User: Which surface of the Photobacterium gas vesicle protein does this minibinder cover?

Target: MEPTKELEQQEELEQQEIALTEVIENIDMELAFLVNLVNKSKSEIGISLNIGGFLVTGMLIGGEKYFKLFGDSFASAFKSEDDIASIQELYKGKSSTYTKEINIDFISYIHLEDAKFYNGNGGPVINHSTLWRGKLSDVSGYFLGNIV

Starting binder: SEALRRLVRALREVAEERGISLQELVTEALREFLSLFQRVADRRPGPLNDRQRQSLRAIASQMGLSDERFDRIVEEAQ

This is the structural model for those sequences.
């Protein structure tokens, strides 16, 4: 018997239980299910979120689309064709995990396209839209629909 | 609400594009979602409390899933 492998398996199971407990006790289950619907259907739905005192508004997308878009954007900052290809392959791999069987990570994060940030005074925090990835557990509220 | 009606219309369009009903799309999504909790069920009794179950039932019902079908899906996941 390999004590190190058995210990690693025990730690993985404990990590899954901790993450699932967090979802059960701390995450809005209706929002988590909505995120799952988007991941599965590859739909795009306008949404607005309260996070950390900001209003964040944008198009809710799945992780597959998020990592494809992020990978292309990130790779475009490099000059070497080998570096560009390596970055694109890395994020293609991350994107493809979202086509597989559901896991806790699919409902632990929320992904927005064209995200805009507004502070408590109603002013924009940045003057452009952006890709955004955040933790579902940090969302204190939401409503459907993005703000122009 | 109007925002929820727009969501349902968007999902219905996706289901139509895939050649399935909205109810089938929601059923598949709910079954997948609940399967996550099944992976740790051997260590704990039932993954959902009554409040969480009612919350999921409410949103599934708004998408056209009957309470009877919802209950069957949840029972199968446990």
């Amino acid at each position: 018997m390999e004590p190190t492998k058995e210990l690693e398996q025990q730690e993985e199971l404990e990590q899954q239980e901790i993450a699932l407990t967090e979802v059960i006790e701390n995450i809005d289950m209706e929002l988590a299910f909505l995120v799952n619907l988007v991941n599965k259907s590859k739909s795009e739905i306008g949404i607005s979120l309260n996070i950390g005192g900001f209003l964040v508004t944008g198009m809710l997308i799945g992780g597959e689309k998020y990592f494809k878009l992020f990978g292309d954007s990130f790779a475009s900052a490099f000059k070497s064709e080998d570096d560009i290809a390596s970055i694109q392959e890395l994020y293609k791999g991350k994107s493809s995990t979202y086509t597989k069987e559901i896991n806790i990570d699919f409902i632990s994060y929320i992904h927005l396209e064209d995200a805009k940030f507004y502070n408590g005074n109603g002013g924009p925090v940045i003057n452009h839209s952006t890709l955004w990835r955040g933790k579902l557990s940090d969302v204190s509220g939401y409503f459907l629909g993005n703000i122009v | 609400s109007e925002a929820l009606r727009r969501l349902v219309r968007a999902l219905r369009e996706v289901a139509e594009e895939r050649g399935i009903s909205l109810q089938e799309l929601v059923t598949e999504a709910l079954r997948e979602f609940l399967s996550l909790f099944q992976r740790v069920a051997d260590r704990r009794p039932g993954p959902l409390n009554d409040r969480q179950r009612q919350s999921l039932r409410a949103i599934a019902s708004q998408m056209g899933l009957s309470d009877e079908r919802f209950d069957r899906i949840v029972e199968e996941a446990q």

Model: It covers a mostly helical face, where the target's hydrophobic I24, M29, F33 and L37 lead to polar K40 and S41, with I45, L144, I102 and I107 on the flanks. All structures and outcomes here are computed predictions, not measurements.

User: Binder R43 forms a salt bridge with target E17. What does R43E do?

Model: Predicted affinity holds level, so the start remains the running best. The glutamate has no lasting contact, which suggests that this bridge is dispensable.

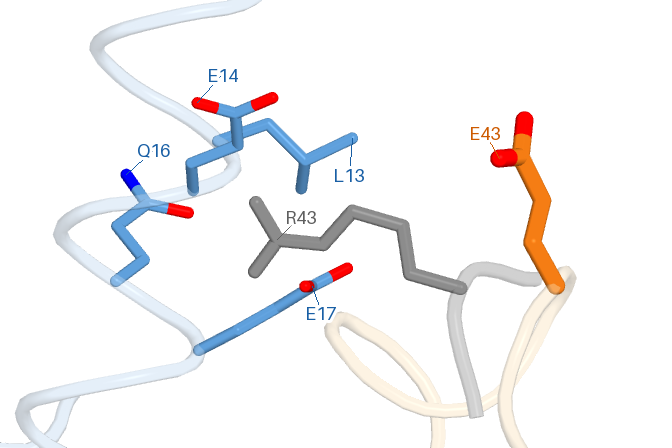
R43E near target E14, Q16 and E17, with the old side chain gray, the new orange and target residues blue. In every panel, a dashed line is a polar contact in that particular model; only those that persist from model to model count as bonds in the text.

User: What about E32D with A58S? Binder E32 pairs with target K40 and touches I102, while A58 grazes target E30.

Model: Predicted affinity rises, and both edits carry forward. D32 keeps both partners, S58 still grazes, and binder R39 gains a hydrogen bond to target Q16. A shorter acid may fit better beside the lysine, but neither edit is tested alone.

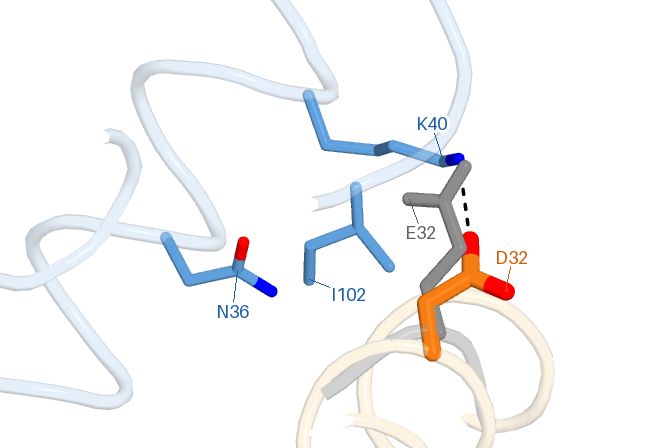
E32D with target N36, K40 and I102.

User: And A10Q, L25F, A41T and Q52E? Binder A10 brushes target S43, and Q52 touches target M29 and hydrogen-bonds to the I24 backbone. The other two lack steady contacts.

Model: This becomes the running best, as predicted affinity rises. Q10 rests on target S43 and hydrogen-bonds to the E44 backbone, while F25 lies against target K40 and S41. T41 stays free, and E52 keeps M29 but loses the hydrogen bond. The longer reach at positions 10 and 25 plausibly outweighs that loss.

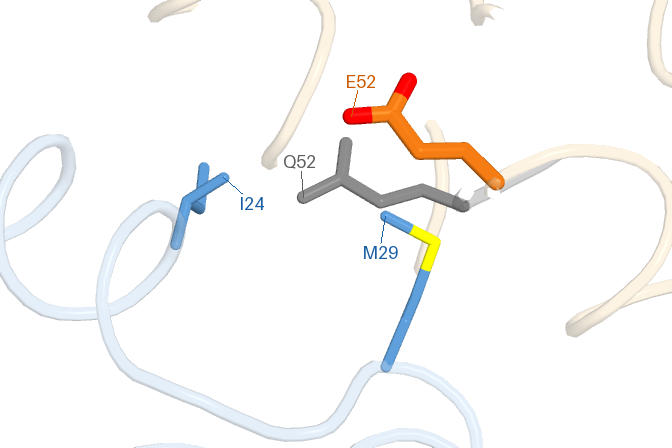
Q52E with target I24 and M29.

User: How do V26I, L36F and E52Q fare? Binder V26 skims target F33, L36 sits among target L20, I102, N103 and I107, and E52 touches target M29.

Model: Predicted affinity is about the same, and none is kept. I26 skims target L37, F36 covers much the same patch, and Q52 stays on M29. The added bulk seems to offer little.

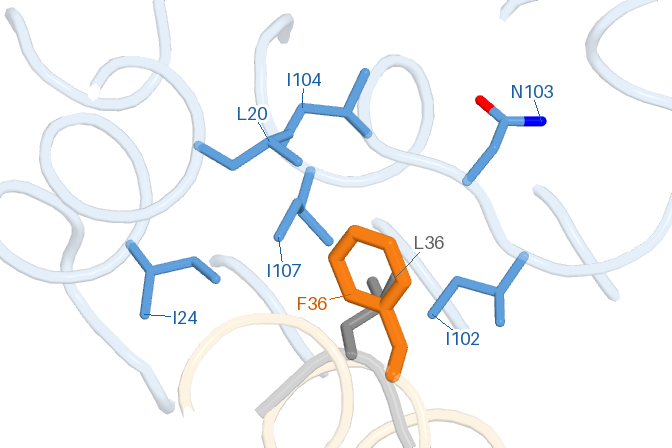
L36F among target L20, I102, N103, I104 and I107.

User: Consider A3T, L4Y, Q10Y and V40F. Binder A3 touches target I45 and L144, L4 shares L144, Q10 holds target S43 and E44, and V40 meets target L20, T21 and I24.

Model: Predicted affinity falls sharply, so the design is dropped. T3 and Y4 keep their partners, but Y10 loses the backbone hydrogen bond and F40 trades its patch for target I104. Either change could contribute.

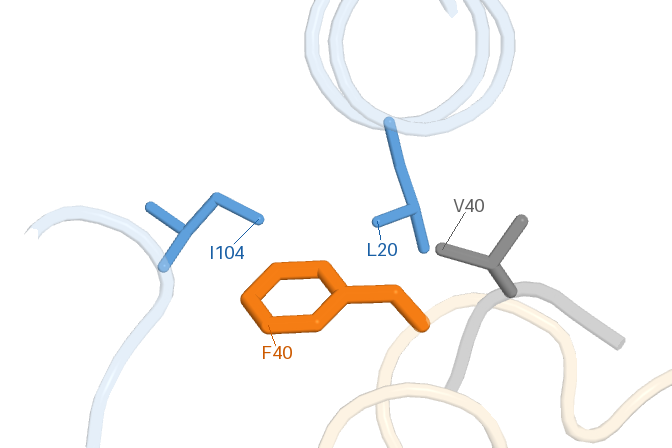
V40F with target L20 and I104, the old binder laid onto the new pose.

User: What of S1R with L56A? Binder S1 grazes target L144, and L56 nestles against target M29 and F33.

Model: There is a large fall in predicted affinity, and both edits are discarded. The binder cannot be placed reliably. Alanine may leave a hydrophobic gap, though S1R could also matter.

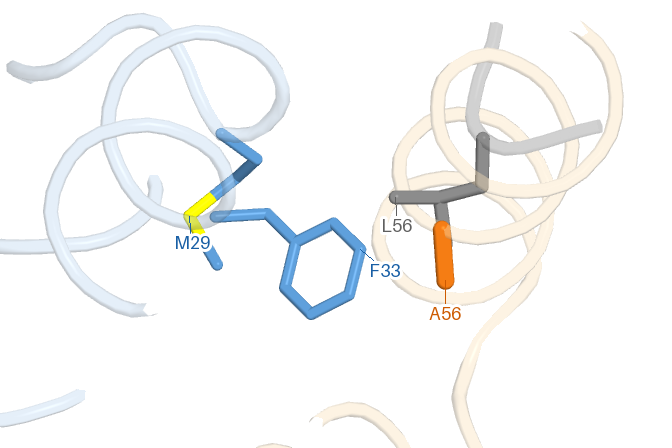
L56A with target M29 and F33.

User: How about F25L, L30I and S55A? Binder F25 covers target K40 and S41, L30 touches target F33, and S55 meets target E30.

Model: Predicted affinity falls, and the running best stands. I30 keeps its partner, but A55 makes only glancing contact and L25 no steady one. Binder A29 also loses its backbone hydrogen bond to target N36. Losing the ring's reach is one likely cause.

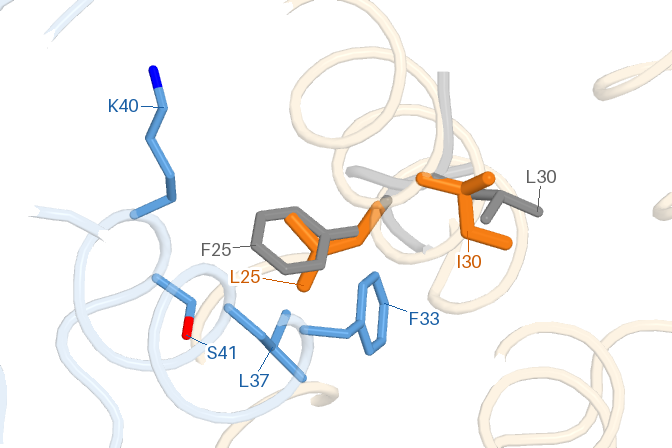
F25L and L30I with target F33, L37, K40 and S41.

User: And L4M, S35R and S55G? These binder residues respectively touch target L144, graze I102 and rest on E30.

Model: Predicted affinity rises, so all three are kept. M4 and R35 have the same contacts as before, and G55 only skims E30. The contacts do not explain the gain.

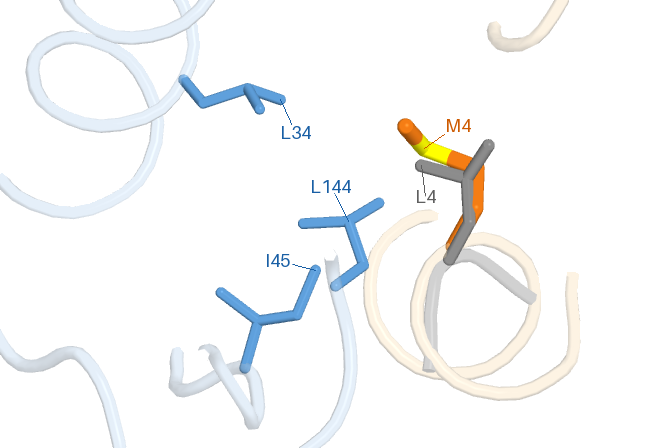
L4M with target L34, I45 and L144.

User: Binder L7 leans on target I45, and T41 now touches target I24. What follows from L7N with T41L?

Model: A steep fall in predicted affinity rules the pair out. N7 keeps I45 and hydrogen-bonds to the target's G46 backbone, while L41 scarcely reaches I24. Binder A3 and Q10 lose packing contacts, so a polar residue at 7 may unsettle the first helix despite its new bond.

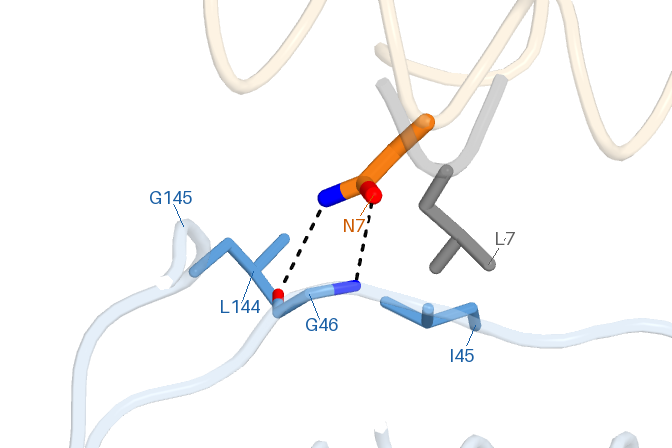
L7N with target I45, G46 and L144, the old binder overlaid on the new pose.

User: What about L30F and G55Y? Binder L30 touches target F33, and G55 skims target E30.

Model: Predicted affinity falls far below the running best, which stays. F30 keeps its partner, while Y55 reaches target I24 and M29. Binder V40 and E52 lose those same partners, suggesting that tyrosine crowds them out.

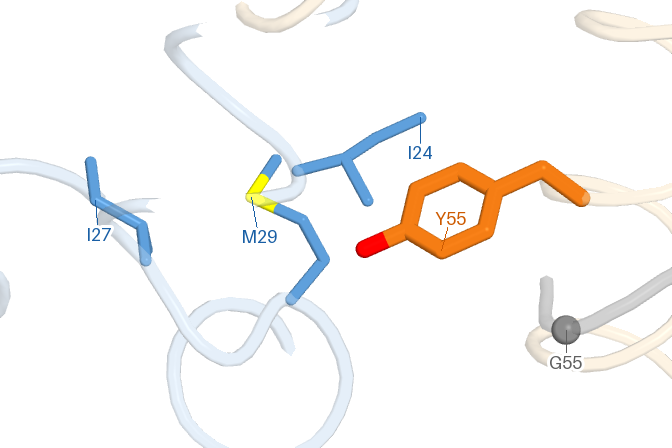
G55Y with target I24, I27 and M29, the old binder laid onto the new pose.

User: Binder I59 lies against target E30, F33 and L34. What does I59V do?

Model: It leaves predicted affinity essentially unchanged and is not adopted. Valine reaches the same residues, so a slightly smaller hydrophobic side chain appears sufficient.

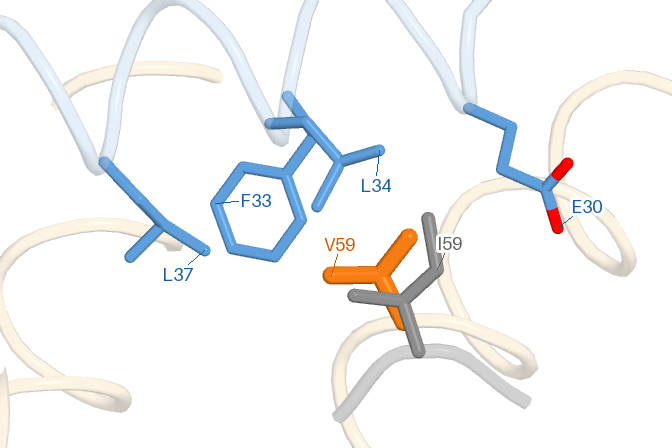
I59V with target E30, F33, L34 and L37.

User: Binder L11 now only brushes target S41 and S43. What about L11N?

Model: Predicted affinity rises with this single edit, which is kept. N11 sits against target S41 and hydrogen-bonds to it, and binder S58 gains a hydrogen bond to target E30. An amide probably suits this polar edge because it can partner the serine hydroxyl, as leucine cannot.

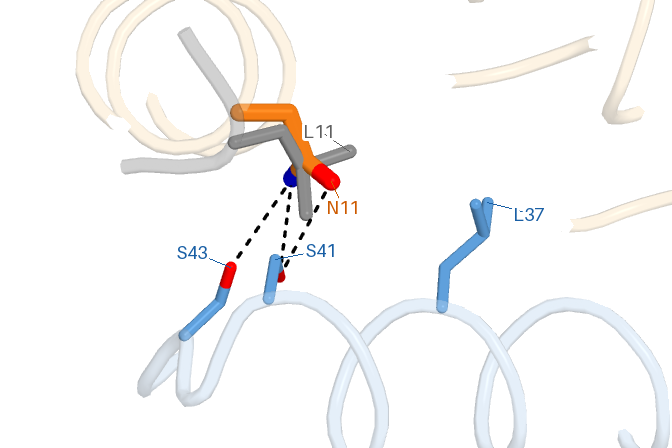
L11N with target L37, S41 and S43.

User: And M63L with I73T? Binder M63 touches target L37, while I73 has no stable target contact.

Model: Both join the running best, since predicted affinity rises. L63 stays on L37 and T73 remains free. Binder N11 also gains target L37 and binder E28 gains target K40, while packing on target L144 is lost. Leucine may fit more snugly than flexible methionine, but the two edits cannot be separated.

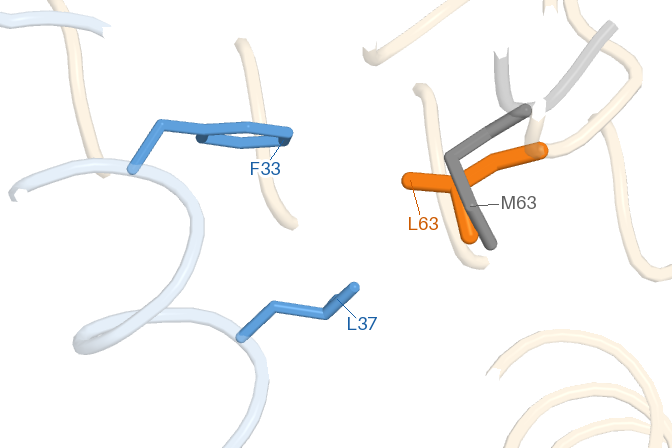
M63L with target F33 and L37.

User: Binder R6 has no steady partner on the target. Does R6D matter?

Model: Predicted affinity hardly moves, so arginine stays. D6 just grazes target E44, probably too loosely for its charge to count.

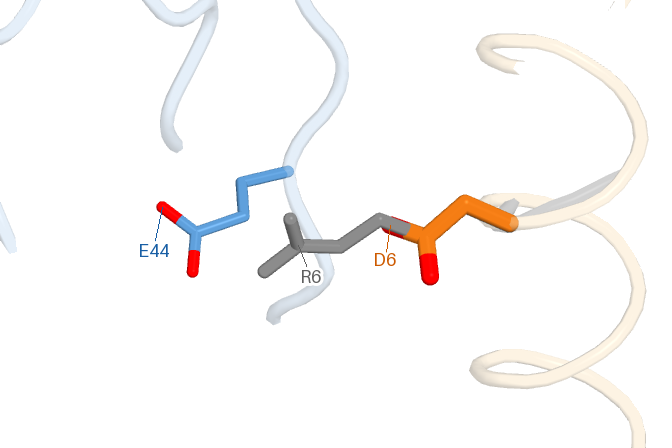
R6D with target E44.

User: What happens with M4S and L56F? Binder M4 now skims target I45 and L144, and L56 rests on target M29 and F33.

Model: Predicted affinity falls heavily, and neither is retained. No reliable binding arrangement emerges. Together with L56A, this suggests that the site needs leucine's size and shape, although each design includes a second edit.

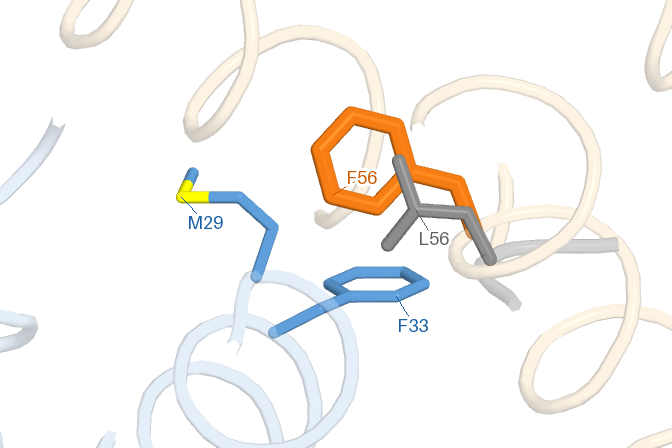
L56F with target M29 and F33.

User: Take Q10A, D32Y, L48D and I59V. In that order, the old residues contact target S43 and E44, K40 and I102, M29, and E30 and F33.

Model: The design is set aside because predicted affinity falls. The binder shifts. Y32 spreads over more of the target and hydrogen-bonds to its E101 and N103 backbones, but gives up the K40 salt bridge. A10 loses its hydrogen bond, and D48 leaves M29. These losses are likelier causes than V59, which keeps its partners and is neutral alone.

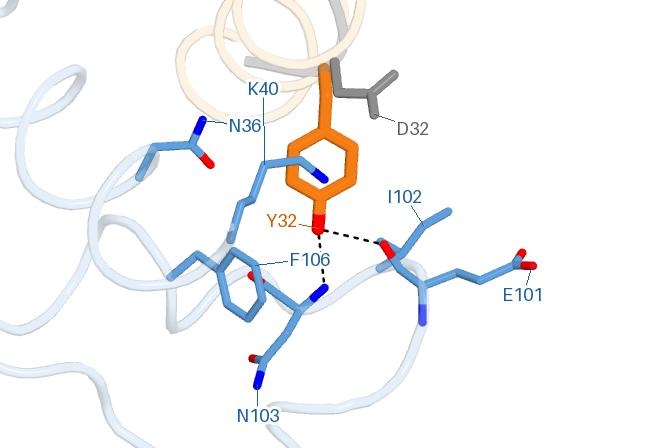
D32Y with target N36, K40, E101, I102, N103 and F106.

User: How do N11L and F25L fare? Binder N11 touches target L37 and hydrogen-bonds to S41, and F25 covers target K40 and S41.

Model: Predicted affinity falls, so neither carries forward. L11 keeps L37 without the hydrogen bond, and L25 loses steady contact. Both probably loosen the hold around target S41, in line with the earlier edits here.

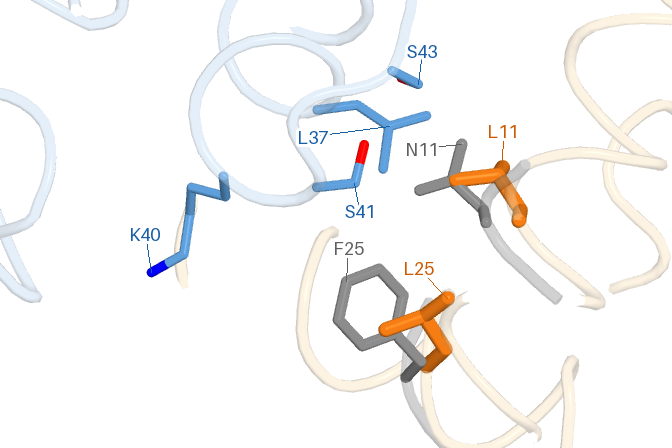
N11L and F25L with target L37, K40, S41 and S43.

User: Which design is best overall, and what does this target want?

Model: The best is the design that adds M63L and I73T: SEAMRRLVRQNREVAEERGISLQEFVTEALRDFLRLFQRVTDRRPGPLNDRERQGLRSIASQLGLSDERFDRTVEEAQ

It also carries L4M, A10Q, L11N, L25F, E32D, S35R, A41T, Q52E, S55G and A58S. Its predicted affinity is far above the start's, and its interface is modelled with confidence.

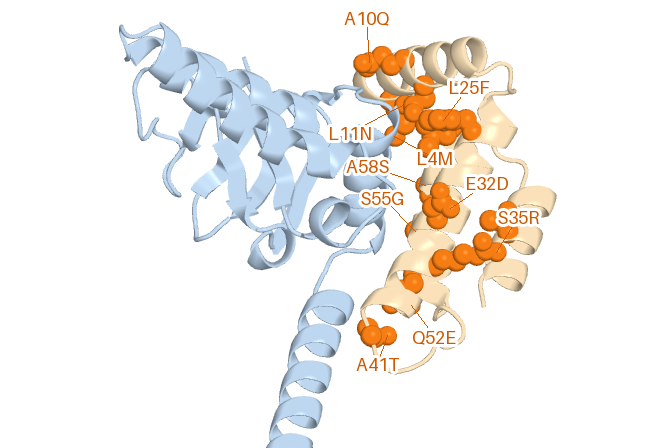
The final complex, with the target pale blue, the binder pale orange and side chains changed from the start as orange spheres.

The predictions favor a hydrophobic center, with binder L30, F33, F37, V40, L48, L56, I59 and L63 covering target I24, M29, F33 and L37, and binder L36 beside target I102 and I107. Binder F33 and F37 are never edited, so their role rests on contacts alone.

At the polar edge, they favor binder Q10 for the target's E44 backbone, N11 for target S41, and an aromatic ring at 25 and an aspartate at 32 for target K40. Only N11's benefit is shown in isolation.

They disfavor designs that resize binder L56, put large rings at 40 or 55, or make L7 or L48 polar, though all these warnings come from combined edits. New contacts seem to help little when they displace established ones.